The surface that this binder covers on Replication factor A protein 3, from Pucciniales, is a largely hydrophobic helix face with a loop at one end and the protein's C-terminal tail at the other. The binder is a helical miniprotein of 90 residues. Binding effects here were all predicted by computer, as were the structures, and nothing was measured.

Target sequence: MDAPTPRINSSMLPNYIGRVVRISGKLISLQTEAVIESTDGGQITVIVAPNSLIGSDTFLEIIGKVESDNTIREMDTCNFGENYDLQLAQAVVEITNNPMFVSKQHPCFDLS

Starting binder sequence: SNMESVKRLEKLLKAAQKAVENGADPDQVVLAAEIAREALKPYSLPEIIKLFRAVSELIRAVKRGDKKKTKKAFKNVFKAIEELKEFFSQ

At the outset, the binder's first two helices lay against target Leu88, Val92, Ile95 and Phe101, while residues from across the binder gathered around Phe109 in the target's tail. Each design was made from the best one so far, the template, and compared with it. Mutations always refer to the binder and were carried forward only when a design became the template.

The first design, Ala32Val/Tyr43Trp, came out far behind in the prediction. Binder Tyr43, in the loop after helix 2, had hydrogen-bonded to the backbone of target Cys108 and Phe109. Tryptophan still touched the target's tail but made neither bond. Val32, in helix 2, met target Leu88 as alanine had, while binder Leu12 and Ala15 lost contact with target Val92 and Leu88, respectively. Either the missing bonds or crowding by valine could have been responsible.

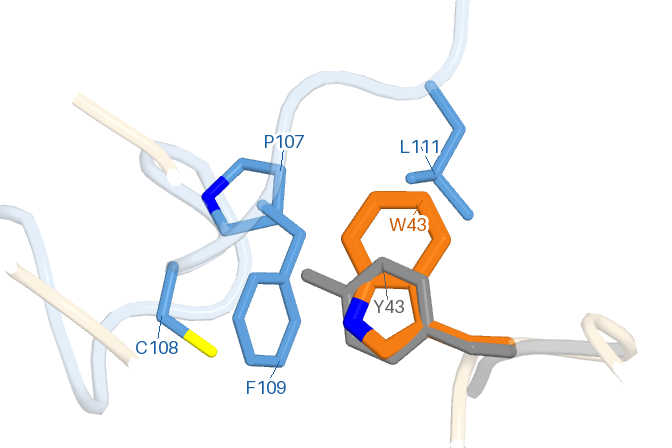
Tyr43Trp beside target Pro107, Cys108, Phe109 and Leu111, with the old side chain gray, the new one orange and target residues blue. Only one of the repeated predictions is pictured each time, with dashes for its possible hydrogen bonds; some don't hold up in repeat predictions, and the text doesn't count them.

Asn2Lys/Ala19His was predicted to destabilize the complex greatly. At the start of helix 1, binder Asn2 had touched target Phe109 and hydrogen-bonded to the backbone of Asp110, whereas lysine only rested against Asp110. Farther along that helix, His19 kept alanine's partners, target Asp85 and Leu88, but the nearby backbone hydrogen bond between binder Asp25 and target Asn83 disappeared. Both ends of the interface were disturbed, so neither mutation could be singled out.

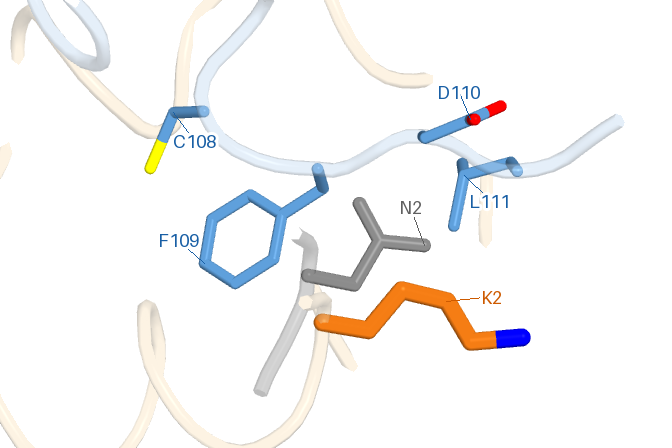
Asn2Lys near target Cys108, Phe109, Asp110 and Leu111.

With Ala39Tyr, predicted binding was improved. Alanine at this helix 2 position had reached only target Phe101, while tyrosine also reached Ile95. Across in helix 1, binder Leu9 gained contact with target Ile95, and binder Glu4 with target Met100. The aromatic ring probably filled spare room against a hydrophobic patch. This design became the template.

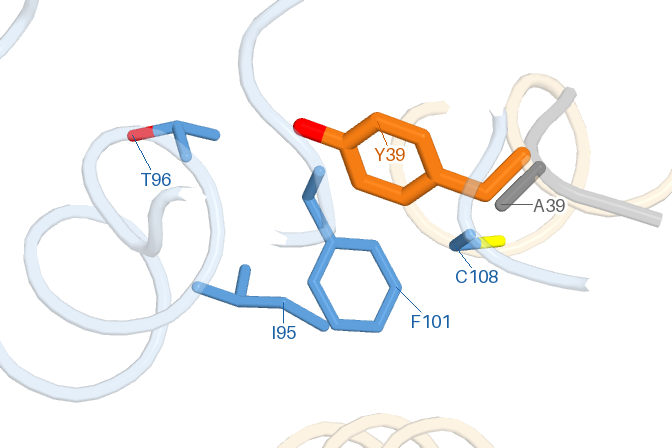
Ala39Tyr among target Ile95, Thr96, Phe101 and Cys108.

Ala19Phe/Ile35Val fell well behind the new template in the prediction. Phe19 added target Asn83 and Tyr84 to alanine's contacts, yet binder Asp25 again lost its backbone bond to target Asn83. In helix 2, Ile35 had rested on target Val92, which the shorter valine only grazed. The ring may have pushed the neighboring binder loop out of place, or valine may have left a gap. Touching more of the target at one position did not guarantee a better fit.

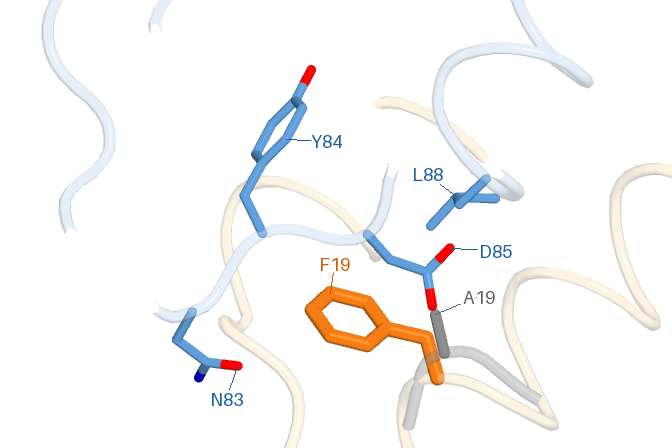
Ala19Phe with target Asn83, Tyr84, Asp85 and Leu88.

Leu12Val/Leu31Arg left predicted binding essentially unchanged. In helix 1, Val12 retained target Ala91 and Ile95 but fell short of Val92, which binder Ile35 also ceased to touch. In helix 2, Leu31 had only brushed target Arg7, and arginine put a like charge beside it. Both changes looked unfavorable, and the contacts did not explain why they were tolerated.

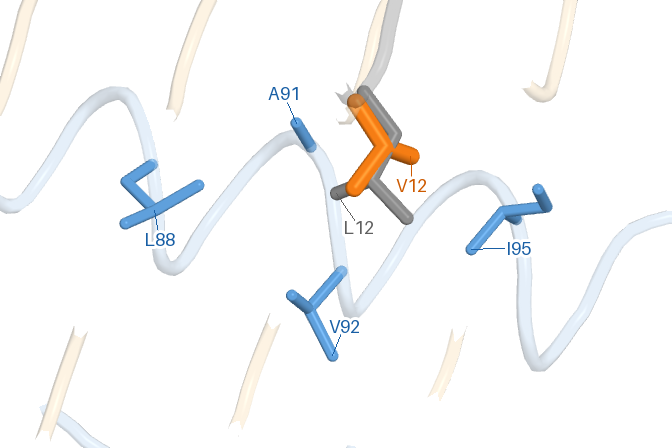
Leu12Val facing target Leu88, Ala91, Val92 and Ile95.

For Ala19Leu/Ala24Leu, predicted binding was sharply reduced. Binder Ala19 had sat against target Asp85 and Leu88, and Ala24, in the following loop, had skimmed target Asn83 and Asp85. The variant could not be placed reliably on the target, so its contacts were unknown. Two leucines may simply have been too bulky where the chains ran close together.

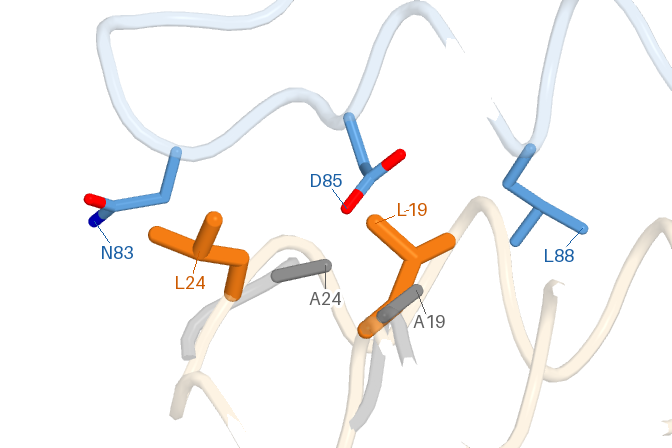
Ala19Leu/Ala24Leu laid onto the template's pose, near target Asn83, Asp85 and Leu88.

Ala15Gly finished about level with the template in the prediction. Removing this helix 1 methyl group left only a faint contact with target Leu88, and binder Leu45 lost touch with target Leu111. Glycine is usually a poor helix former, but the change was absorbed, perhaps because other binder residues still covered target Leu88.

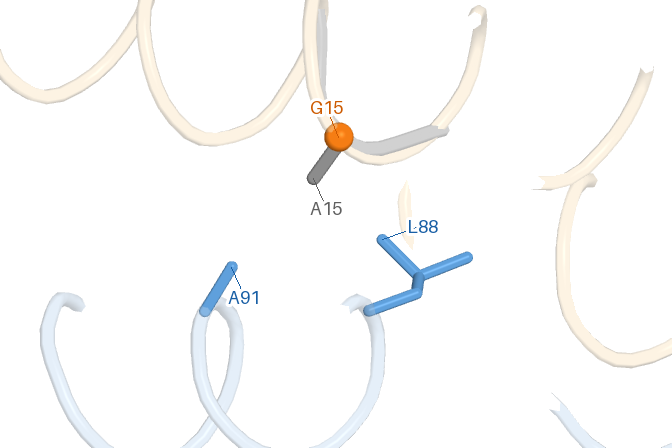
Ala15Gly next to target Leu88 and Ala91.

Tyr39Met/Phe88Tyr was predicted to destabilize the complex. Met39 reached target Ile95 and Phe101, as tyrosine had, but binder Glu4 lost target Met100. In helix 4, binder Tyr88 kept target Phe109 while giving up Leu111, as did binder Leu45. New contacts, including those of binder Leu40 and Leu84 with target Phe109, did not compensate. A flexible methionine may have filled the space less well than a ring, or the added hydroxyl at 88 may have suited its hydrophobic surroundings poorly.

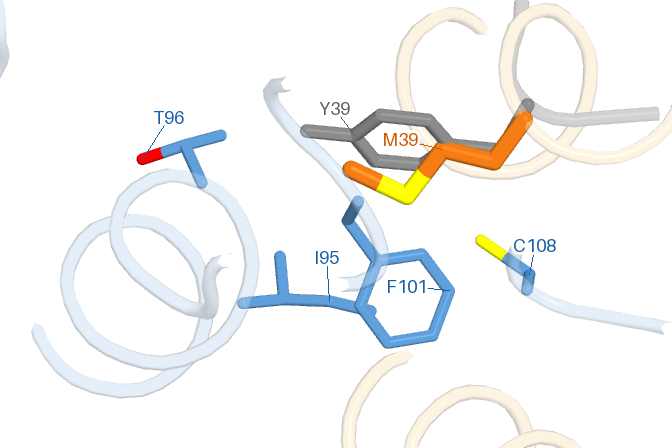
Tyr39Met among target Ile95, Thr96, Phe101 and Cys108.

Predicted binding held steady with Asn2Ser. Like asparagine, serine touched target Phe109 and hydrogen-bonded to the backbone of Asp110. Binder Leu40 and Leu84 also met target Phe109, and binder Tyr43 leaned on target Cys108, without a net benefit. A short polar side chain seemed sufficient here, since serine preserved the bond that lysine had lost.

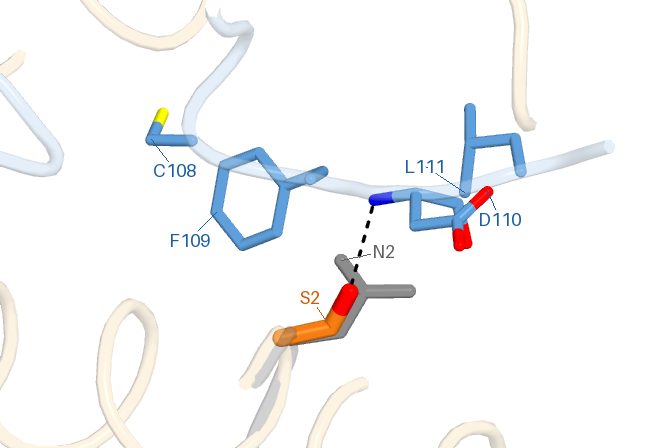
Asn2Ser near target Cys108, Phe109, Asp110 and Leu111.

The prediction put Gln28Phe/Leu84Lys a long way behind. Binder Gln28, in helix 2, had lain against target Tyr84, Asp85 and Leu88 and hydrogen-bonded to the Asp85 backbone. Phenylalanine gained target Ala89 but lost Asp85, having no polar group for that bond. In helix 4, lysine gave up the light contact of Leu84 with target Phe109, and helix 1 loosened from target Met100 and Phe101. The lost bond and the charge introduced near a hydrophobic cluster were both plausible causes.

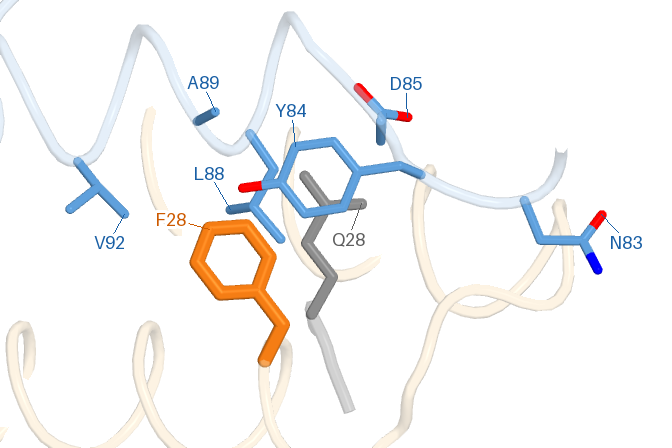
Gln28Phe with target Asn83, Tyr84, Asp85, Leu88, Ala89 and Val92.

Asp25Asn/Gln28Asn made little difference to predicted binding. In the binder's first loop, Asn25 kept the backbone bond to target Asn83 and added a hydrogen bond to the backbone of Phe80. The shorter Asn28 no longer reached target Leu88, but its amide still bonded to the Asp85 backbone. The changes may each have been minor, or they may have cancelled.

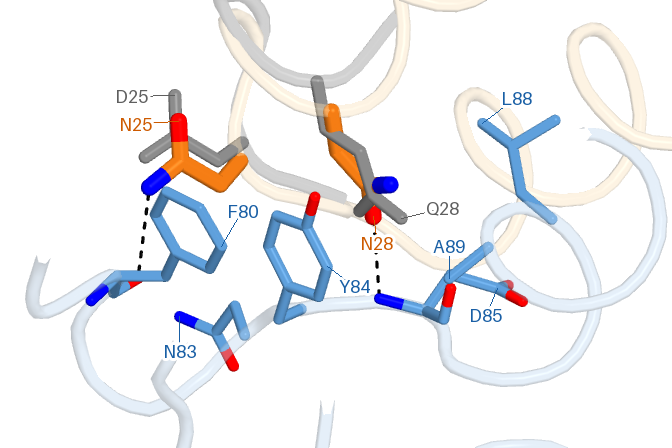
Asp25Asn/Gln28Asn beside target Phe80, Asn83, Tyr84, Asp85, Leu88 and Ala89.

Lys11Thr was predicted neither to stabilize nor to destabilize the complex appreciably. Binder Lys11, in helix 1, had formed a salt bridge with target Glu94, and threonine made no lasting contact. Salt bridges exposed to water often contribute little, which may have been the case here.

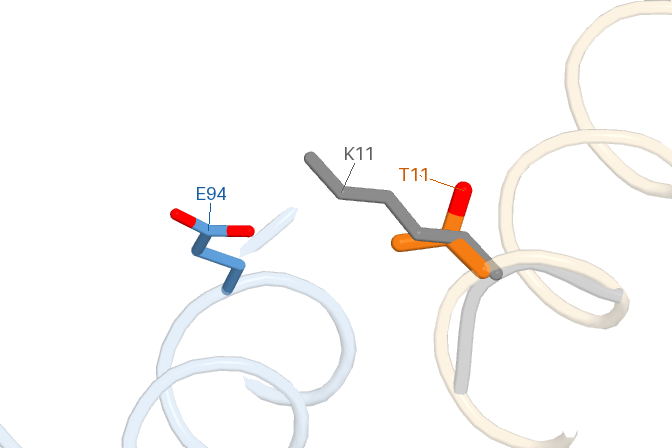
Lys11Thr opposite target Glu94.

Gln28Tyr came out behind in the prediction. Tyrosine hydrogen-bonded to target Ser24 and touched Phe80, Leu88 and Ala89, but it abandoned Tyr84 and Asp85, including the backbone bond. As a lone mutation, it tied the decline to position 28. Both aromatic replacements had lost the bond that asparagine kept, suggesting that an amide suited this spot better than a ring.

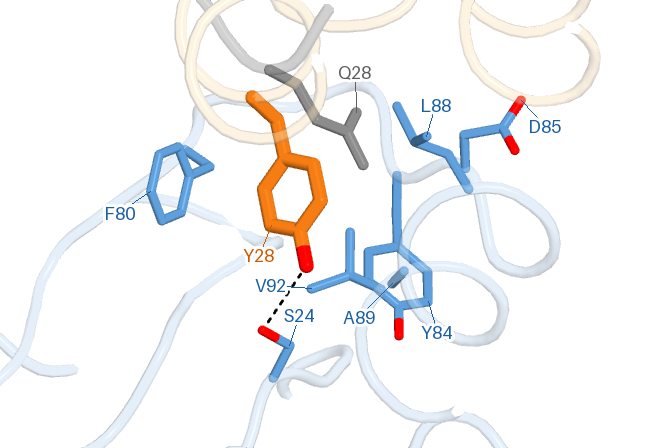
Gln28Tyr among target Ser24, Phe80, Tyr84, Asp85, Leu88, Ala89 and Val92.

Asp25Pro/Glu38Ser was predicted to stabilize the complex. Proline has no backbone NH, and the bond to target Asn83 gave way to packing of its ring against Asn83 and Tyr84. It may also have stiffened the binder's loop. Position 38, in helix 2, had no persistent target contact as either glutamate or serine. Proline offered the more visible explanation, but an indirect effect of serine could not be excluded. Both mutations were carried forward in the new template.

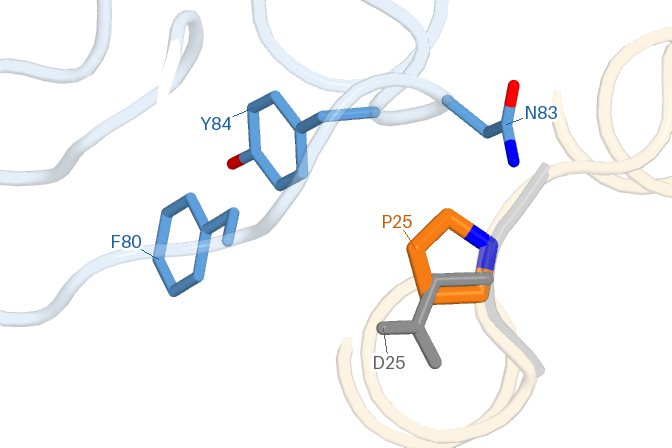
Asp25Pro beside target Phe80, Asn83 and Tyr84.

Predicted binding was much reduced by Gln28Asn/Leu40Tyr. Asn28 again kept the bond to the target Asp85 backbone, though it now packed only against Tyr84. In helix 2, Leu40 had just grazed target Phe109, whereas tyrosine pressed against Pro107 and Cys108. Binder Ser5 lost its hydrogen bond and packing with target Cys108, and binder Asn2 lost target Phe109, although helix 2 gained contacts with target Arg7 and Phe101. Since Asn28 had been tolerated before, displacement of the tail by Tyr40 seemed the likelier cause, but that earlier design had differed at other positions too.

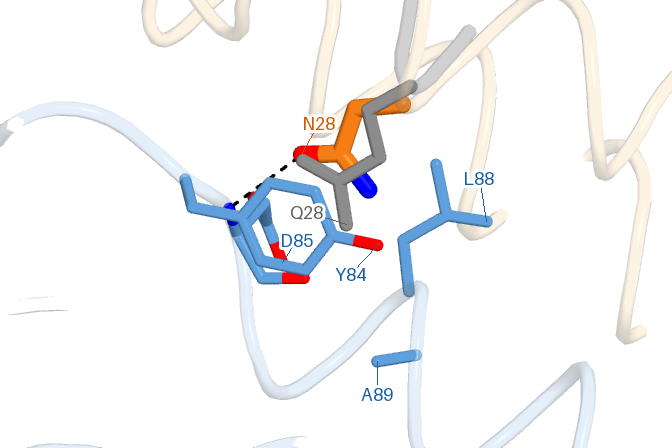
Gln28Asn with target Tyr84, Asp85, Leu88 and Ala89.

With Arg8Lys, predicted binding was about the same. Lysine lay along target Asn98 and Phe101 just as arginine had. This helix 1 position apparently had no special need for the guanidinium group, since another long, positively charged side chain served.

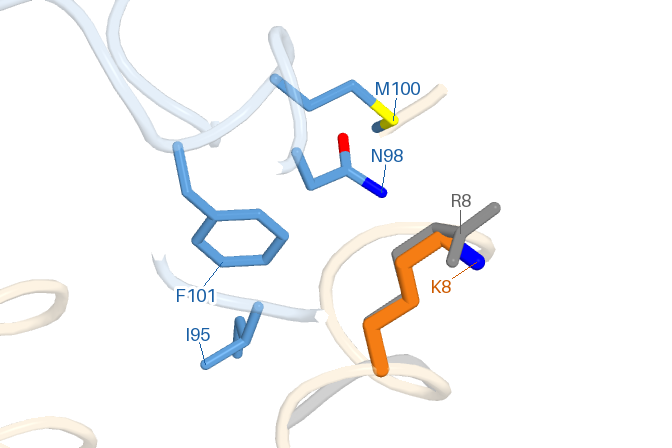
Arg8Lys near target Ile95, Asn98, Met100 and Phe101.

Glu4Leu/Ala19Asn trailed the template by a wide margin in the prediction. In helix 1, Glu4 had touched target Met100, and Ala19 had touched target Asp85 and Leu88. No dependable binding arrangement emerged for the variant. Histidine, phenylalanine, leucine and asparagine at 19 had now each accompanied a large decline, which pointed to a shortage of space, although each had come with a second mutation.

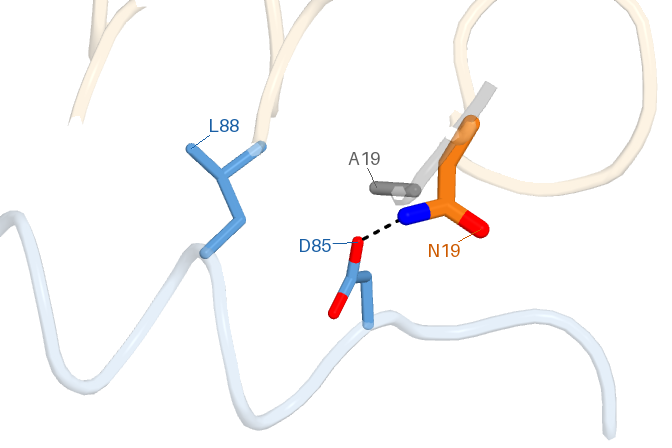
Ala19Asn next to target Asp85 and Leu88.

Lys11Arg kept pace with the template in the prediction. Arginine preserved the positive charge but formed no stable contact in place of the salt bridge to target Glu94. Together with the threonine result, this suggested that the bridge was dispensable.

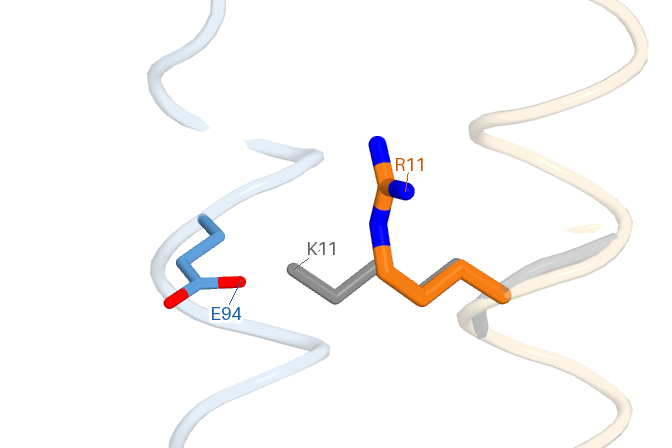
Lys11Arg opposite target Glu94.

Leu9Met also left predicted binding roughly unchanged. From helix 1, Leu9 had nestled against target Ile95, Phe101 and Phe109, and methionine met them only lightly. Its similar size and hydrophobic character may have been enough, though the looser contacts alone did not explain the tolerance.

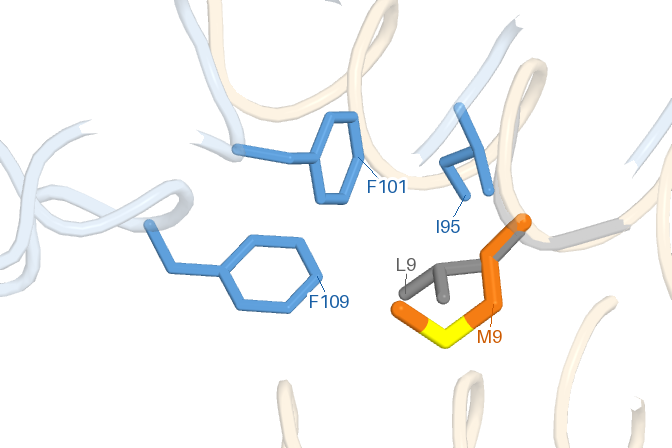
Leu9Met facing target Ile95, Phe101 and Phe109.

The best design overall carried Asp25Pro/Glu38Ser/Ala39Tyr. It came out far ahead of the starting binder in the prediction, and its interface was modelled with confidence.

Final binder sequence: SNMESVKRLEKLLKAAQKAVENGAPPDQVVLAAEIARSYLKPYSLPEIIKLFRAVSELIRAVKRGDKKKTKKAFKNVFKAIEELKEFFSQ

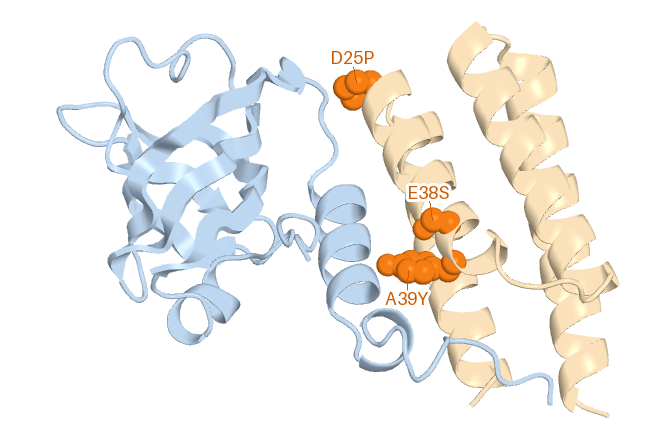
The whole final complex, with the target pale blue, the binder pale orange and side chains that differ from the start as orange spheres.

For this target, the predictions favored hydrophobic coverage of the helix face, with hydrogen bonds to the backbone at either end. Binder positions 9, 12 and 35 supplied aliphatic packing, and tyrosine at 39, bridging target Ile95 and Phe101, gave the only predicted gain traced to a single mutation. Near target Asn83 to Leu88, the favored arrangement was alanine at 19, an amide at 28, and proline at 25 together with the more distant serine at 38. Around the target's tail, it was a short polar residue at 2, Ser5 and Tyr43 for backbone hydrogen bonds, and Phe88 against target Phe109 and Leu111. Binder positions 8, 9, 11, 12, 15 and 31 tolerated the replacements tried.

The predictions argued against rings at 28 and, on the less certain evidence of paired mutations, against added bulk at 19, 24, 32 or 40, lysine at 2 or 84, and tryptophan at 43. A larger side chain was favored where it appeared to fill free space while leaving the neighboring backbone hydrogen bonds intact.